Mutating a nanobody against ketosteroid isomerase

The target, ketosteroid isomerase from Streptomyces: MAAVREAFQRWEAGGSFYDILSDDAVWTITGTSPIAGTYTGRQQFLDEVIDPLSDRLSVFVKPTVRGLWVDGDTVFAEWDGHGVAKDGHPYDMTYSWILHMKDGRVTRAVAFLDDNVVTDLWERVPAGR

The starting nanobody, numbered sequentially along its chain: QVQLVETGGGSVQAGDSLTLSCAASERIENAVLMGWYRQVPGKEREPVAALFAKRGVPNYADSVEGRFTISRDNAKNTMYLRMSSLKPEDTAVYYCAAIVEDSRGRYSRYWGQGTQVTVSS

The predicted pose of the binder on its target:
Amino acid sequence: MAAVREAFQRWEAGGSFYDILSDDAVWTITGTSPIAGTYTGRQQFLDEVIDPLSDRLSVFVKPTVRGLWVDGDTVFAEWDGHGVAKDGHPYDMTYSWILHMKDGRVTRAVAFLDDNVVTDLWERVPAGR
Amino acid sequence: QVQLVETGGGSVQAGDSLTLSCAASERIENAVLMGWYRQVPGKEREPVAALFAKRGVPNYADSVEGRFTISRDNAKNTMYLRMSSLKPEDTAVYYCAAIVEDSRGRYSRYWGQGTQVTVSS
Repeated sequence: MAAVREAFQRWEAGGSFYDILSDDAVWTITGTSPIAGTYTGRQQFLDEVIDPLSDRLSVFVKPTVRGLWVDGDTVFAEWDGHGVAKDGHPYDMTYSWILHMKDGRVTRAVAFLDDNVVTDLWERVPAGR
Repeated sequence: QVQLVETGGGSVQAGDSLTLSCAASERIENAVLMGWYRQVPGKEREPVAALFAKRGVPNYADSVEGRFTISRDNAKNTMYLRMSSLKPEDTAVYYCAAIVEDSRGRYSRYWGQGTQVTVSS
């Protein structure tokens, strides 16, 4: 709990949430969006999900946590992300994350998101813009 | 595939109590997380209360802690939200949700259709 709350707080302050991932963390994004799938390792997740998202935004996602709940080593995070796409349209997303913790780090994560929001962004703002 | 049906909504006065029920079409004792959300028109759904399946630990939003109680009856395959000391600010459509993990480790989230709660001052 404390480690996850601090990671969101660092993110709100301009840092990165994803430093809390272990090197071999496995991240699954559910659904059918262009970023849906399973990513093995922090670096693959950054390279294939976070960097492509960031490349499409002029203002990167700022989190607002709506709920942060825990049972043992499992953390459930309900949070909103707000950013601005490079075409000037807002990027507004509601996320649900299930985070499995070991030794203060995330080793496995599952993300629920709105597939249409990601798909719309990918279609409006191609890679490398 | 899980179907969730909320019942128990209605119109009440401030200070009254209501209990919402969420009946599930599948066994919910193995759900990773079960919870209640609420939505006011023009706003996003917000989490209200959640119950983890593993240890049964209840969690509440700050705005309802001490007033609302989440529970479940595994024999009836039903989750409950007992709402007491209701306020006009609690007026919303209430949705139940369940997150289920299959044998391959894949997660799915299911939503009910919602039940209206209206609290008059």

All structures and binding effects here were computed, and experiments might show otherwise.

1. The mutation L33→Y, in the nanobody's CDR1, was predicted to weaken binding. Leucine had rested against target F76. Tyrosine kept that contact and also reached target W69, but nanobody V57 lost its contact with target D71. The larger ring may have gained its extra reach by shifting the fit elsewhere. The starting sequence remained the working design.

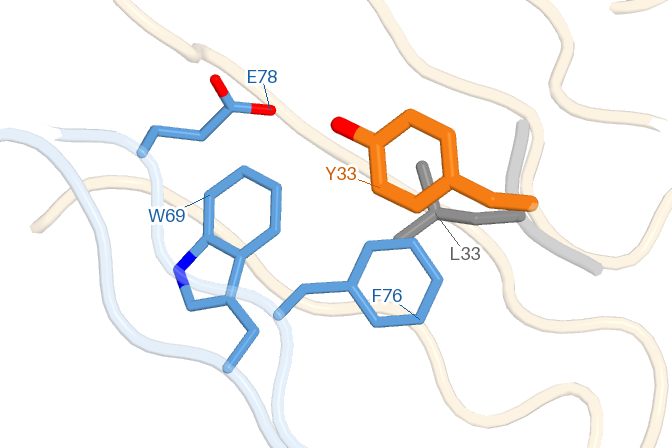
L33→Y beside target W69, F76 and E78, with the old side chain in gray, the new one in orange and target residues in blue. Throughout, dashed lines are the polar contacts of just the one model drawn; the description keeps to bonds found in a majority of the models.

2. Together, M34→I in CDR1 and P58→A in CDR2 were predicted to be tolerated, leaving binding about the same. Neither position made a consistent contact with the target before or after mutation, which probably explains the lack of effect. Neither mutation was kept.

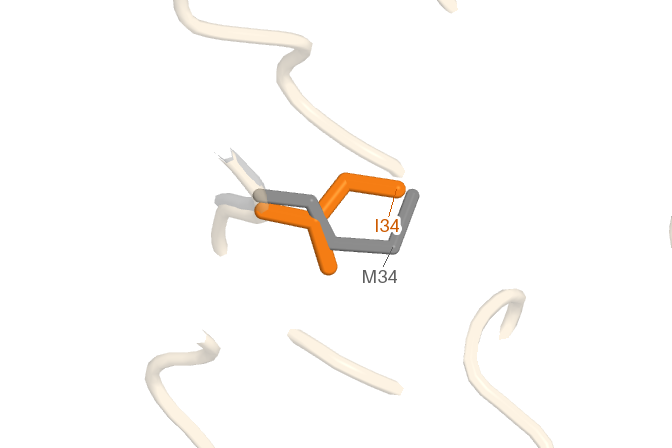
M34→I, with no target residue near enough to be drawn.

3. The mutant carrying V57→R in CDR2 and Y107→W in CDR3 was expected to be a stronger binder. Valine had only leaned on target D71, whereas arginine touched both V70 and D71 and formed a hydrogen bond to the V70 backbone. Tryptophan covered target I98, V110 and F112 as tyrosine had, but gave up a hydrogen bond to target H100. Its broader ring may have suited this hydrophobic patch, although either mutation could have supplied the gain. Both entered the working design.

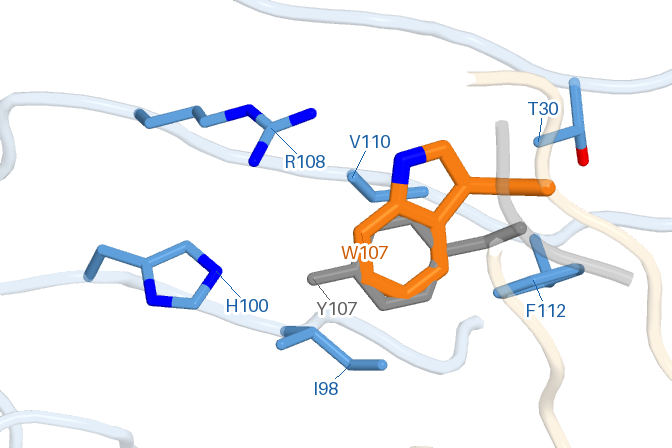
Y107→W among target I98, H100, V110 and F112.

4. Combining R57→V and N59→W in CDR2 with I99→F and W107→L in CDR3 was predicted to be severely damaging. The mutant could not be placed reliably on the target, so its contacts were unknown. Besides removing both newly adopted side chains, it put larger rings where N59 had met target W69 and where I99 had met target I98 and F112. Crowding and lost packing were both plausible, and the mutant was discarded.

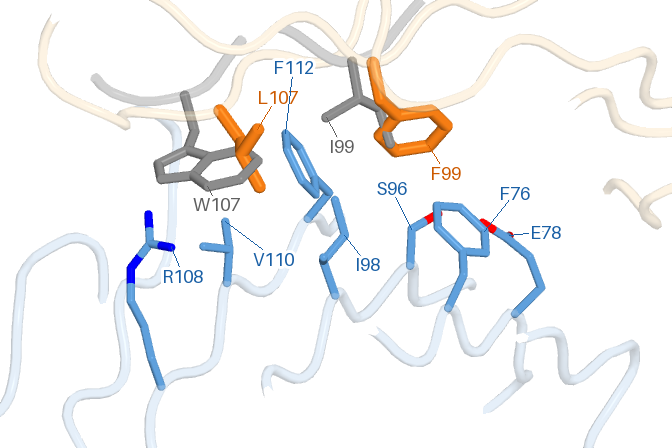
W107→L and I99→F near target F76, I98, V110 and F112.

5. With F52→H in CDR2 and S108→N in CDR3, the modelled interaction got much weaker, and no dependable binding arrangement emerged. F52 had lain across target W69, V70, D71, T74 and F76, while S108 only grazed target F112. Putting a smaller, more polar ring at so central a position was the likelier cause, though the two mutations were not separated. The working design stood.

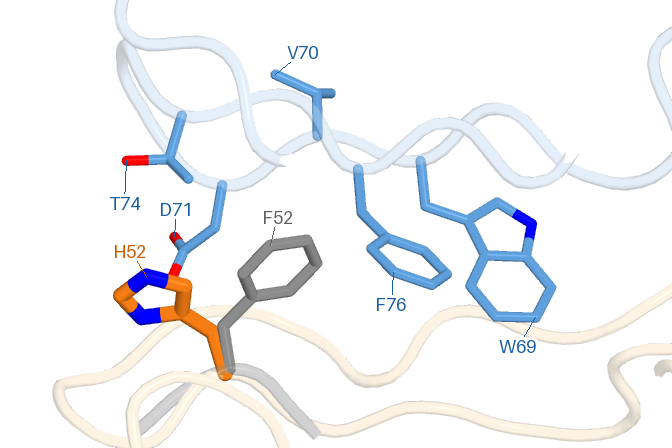
F52→H, overlaid on the earlier design's pose, with target W69, V70, D71, T74 and F76.

6. On its own, I99→V in CDR3 was expected to hurt binding. Isoleucine had reached both I98 and F112 of the target, but valine, one carbon smaller, reached only F112. Hydrophobic character alone was apparently insufficient without the length to span the patch. I99 was retained.

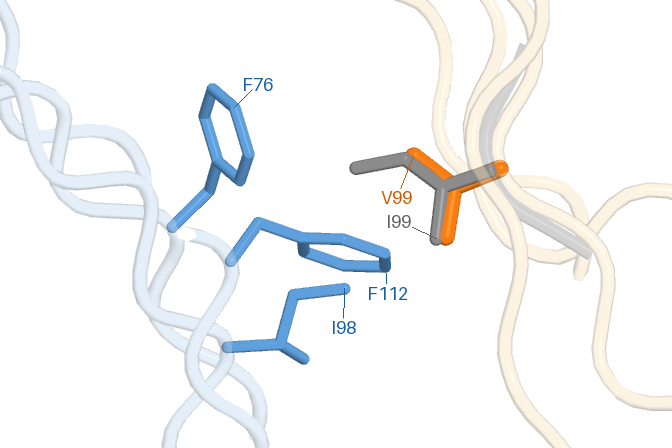
I99→V beside target F76, I98 and F112.

7. The CDR1 mutation L33→I was predicted to strengthen binding. Both side chains sat against target F76, so the contacts did not explain the difference. Isoleucine has the same size as leucine but branches nearer the backbone, which may have improved the local fit or steadied the loop. I33 joined the working design.

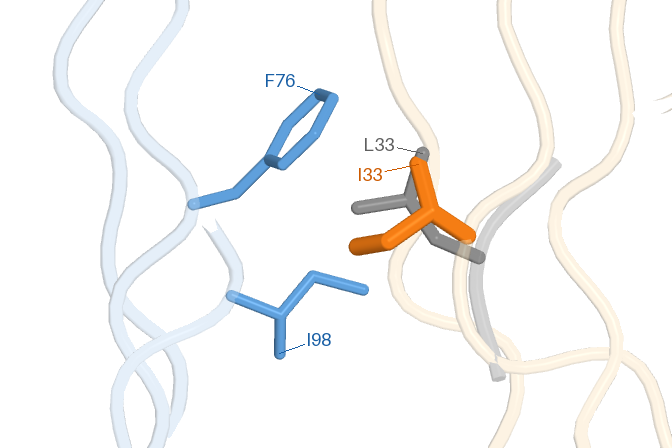
L33→I next to target F76 and I98.

8. The combination of I28→L in CDR1, F52→W and R55→S in CDR2, and R109→K in CDR3 was predicted to be advantageous. W52 presented a larger ring to the same target residues, W69, V70, D71, T74 and F76. Serine replaced the salt bridge from R55 to target D71 with a hydrogen bond, and nanobody R57 took over that salt bridge while releasing the backbone of target V70. K109 preserved arginine's hydrogen bond to target S96 and its contact with F112, and added a salt bridge to target E78. Position 28 had no lasting contact in either form. Broader aromatic packing and better charge pairing may both have contributed, but no single mutation could be credited. All four were carried forward.

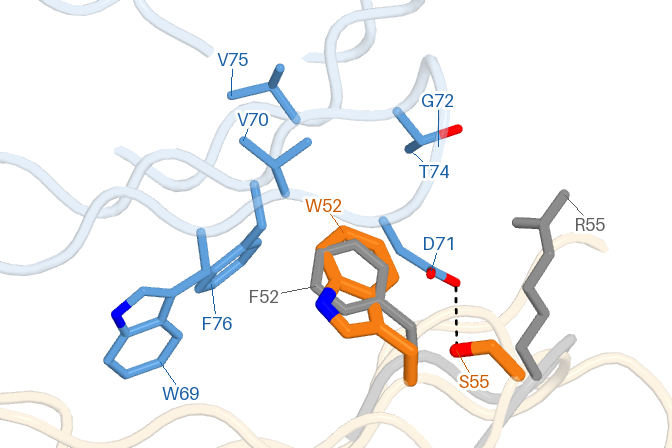
F52→W and R55→S against target W69, V70, D71, T74 and F76.

9. Introducing E101→M and W107→Q into CDR3 gave a mutant expected to be a far weaker binder. Its position on the target was uncertain. E101 had merely brushed target R108, whereas W107 had covered target I98, V110 and F112. Flexible, polar glutamine is a poor match for such a hydrophobic surface, making it the more likely source of the loss. Both mutations were dropped.

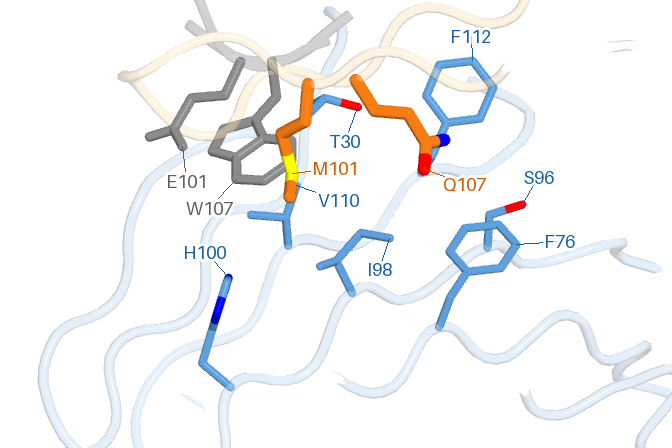
W107→Q and E101→M with target I98, H100, V110 and F112.

10. The mutations I33→F, S55→H, N59→Y and E101→L, spread over all three CDRs, were predicted to weaken binding greatly. No trustworthy complex was obtained. In the working design, I33, S55 and N59 met target F76, D71 and W69, respectively, and E101 was marginal. Three new rings may have overfilled sites occupied by compact side chains, but their separate effects were unknown. None of the mutations was adopted.

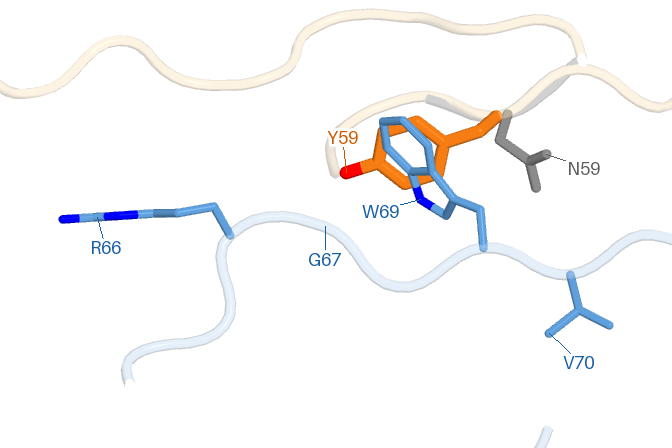
N59→Y, superimposed on the earlier design's pose, near target R66, G67, W69 and V70.

11. Pairing I33→V in CDR1 with S55→N in CDR2 was expected to hurt considerably. Although both changes were chemically modest, the mutant had no well-defined placement. Valine may have been too short to pack well against target F76, or asparagine too long to reproduce serine's hydrogen bond to target D71. The working design kept I33 and S55.

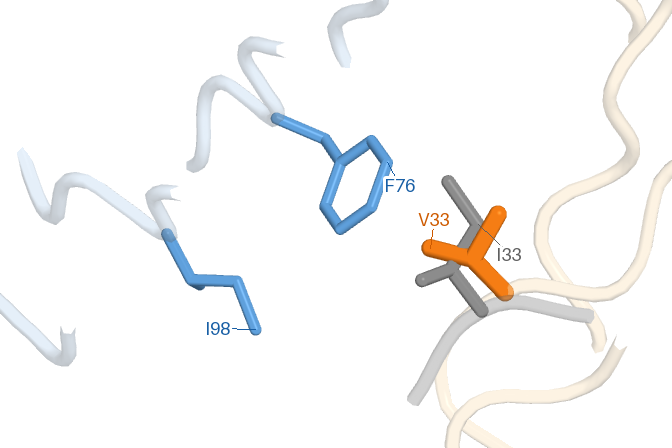
I33→V beside target F76 and I98.

12. The single CDR2 mutation N59→W was predicted to be highly damaging. Asparagine had nestled against target W69, and with tryptophan the complex could no longer be modelled with confidence. There was probably too little room for a second large ring. This mutation might therefore also have contributed to the loss in mutant 4, although the background differed. It was rejected.

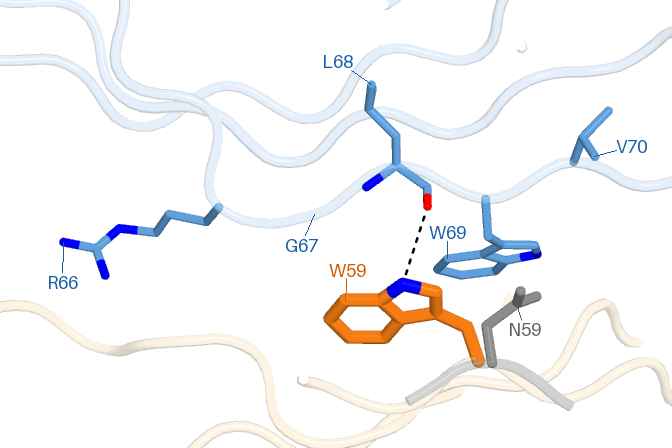
N59→W alongside target R66, G67, L68, W69 and V70.

13. When I99→V and K109→V were made together in CDR3, the modelled interaction got far weaker, leaving the new contacts uncertain. In the working design, I99 touched target F76, I98 and F112, and shortening it had already been unfavorable in mutant 6. A valine side chain at 109 could supply neither the salt bridge to target E78 nor the hydrogen bond to target S96, which probably compounded the loss. Neither was kept.

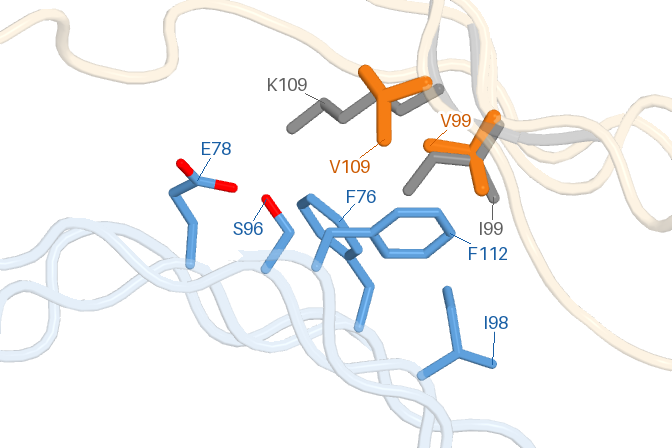
K109→V and I99→V, laid onto the earlier design's pose, with target F76, E78, S96, I98 and F112.

14. A mutant with V32→L in CDR1 and A50→E, S55→T and N59→P in CDR2 was expected to be a much weaker binder. It found no convincing position on the target. A50 and N59 had both touched target W69, S55 had bonded to target D71, and V32 had only skimmed target I98. Glutamate may have forced a charge against the target's tryptophan, and proline may have distorted the nanobody backbone, but neither effect was isolated. The working design was unchanged.

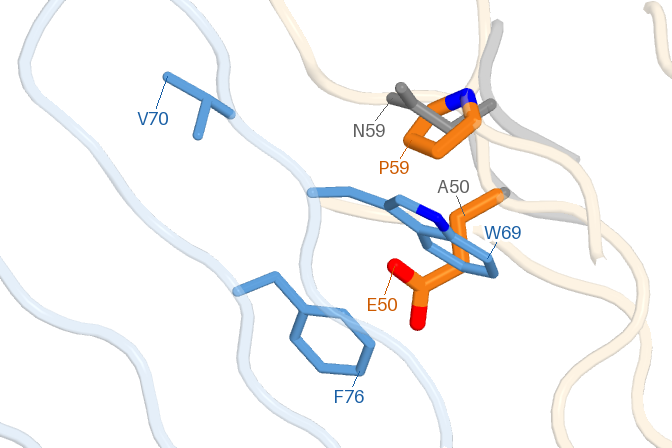
N59→P and A50→E, overlaid on the earlier design's pose, near target W69, V70 and F76.

15. The CDR2 mutation N59→T was predicted to weaken binding sharply. Threonine stayed against target W69 and even added a hydrogen bond to it, while nanobody A50 lost its contact with that ring. Branching near the backbone may have disturbed the local fit, though these small contact changes did not fully explain so large a loss. N59 was retained.

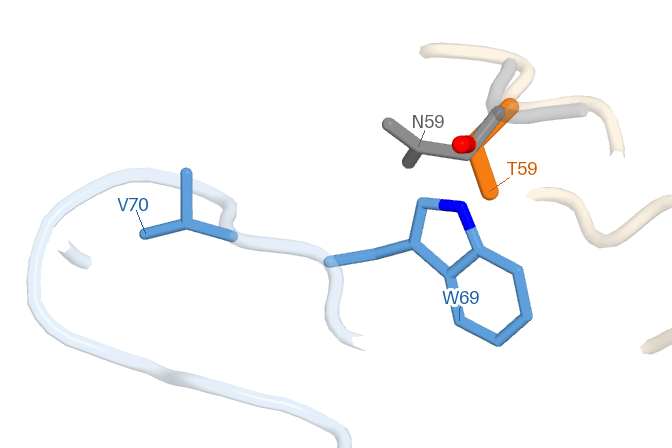
N59→T next to target W69 and V70.

The best design overall was mutant 8, which was expected to be a far stronger binder than the starting nanobody. It carried I28→L, L33→I, F52→W, R55→S, V57→R, Y107→W and R109→K.

Its sequence: QVQLVETGGGSVQAGDSLTLSCAASERLENAVIMGWYRQVPGKEREPVAALWAKSGRPNYADSVEGRFTISRDNAKNTMYLRMSSLKPEDTAVYYCAAIVEDSRGRWSKYWGQGTQVTVSS

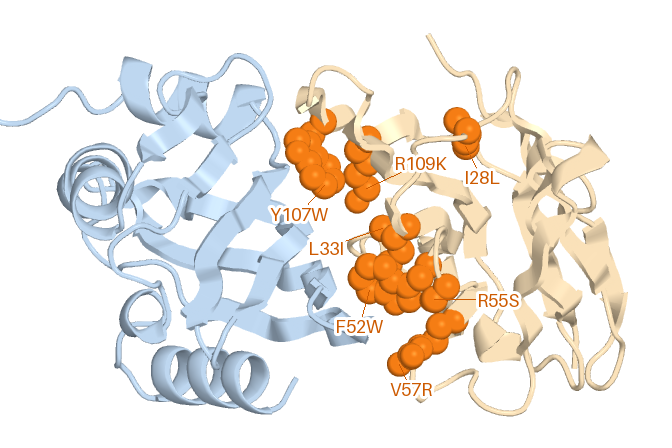
The final complex, with the target in pale blue, the nanobody in pale orange and side chains that differ from the start as orange spheres.

Against this target, the predictions favored covering two neighboring hydrophobic areas on its strands. Around target W69 and F76, the best arrangement had a large aromatic residue at nanobody position 52, isoleucine at 33, and compact A50 and N59, supported by framework P47. Over target I98, V110 and F112, it had tryptophan at 107, with isoleucine at 99 linking the two areas.

The favored design also supplied partners for two of the target's acidic residues. Nanobody S55 and R57 offered target D71 a hydrogen bond and a positive charge, and framework Y37 and CDR3 K109 did the same for target E78. The new residues at 52, 55, 57, 107 and 109 arrived in combinations, so their individual merits were less certain than those of I33, N59 and I99.

The predictions argued against tyrosine at 33, valine at 99, and tryptophan or threonine at 59. Less directly, they disfavored smaller polar residues at 52 and 107 and the loss of the charge at 109. An added contact was no guarantee of improvement: both mutants that gained an interaction with target W69 lost another contact and were predicted to bind more weakly.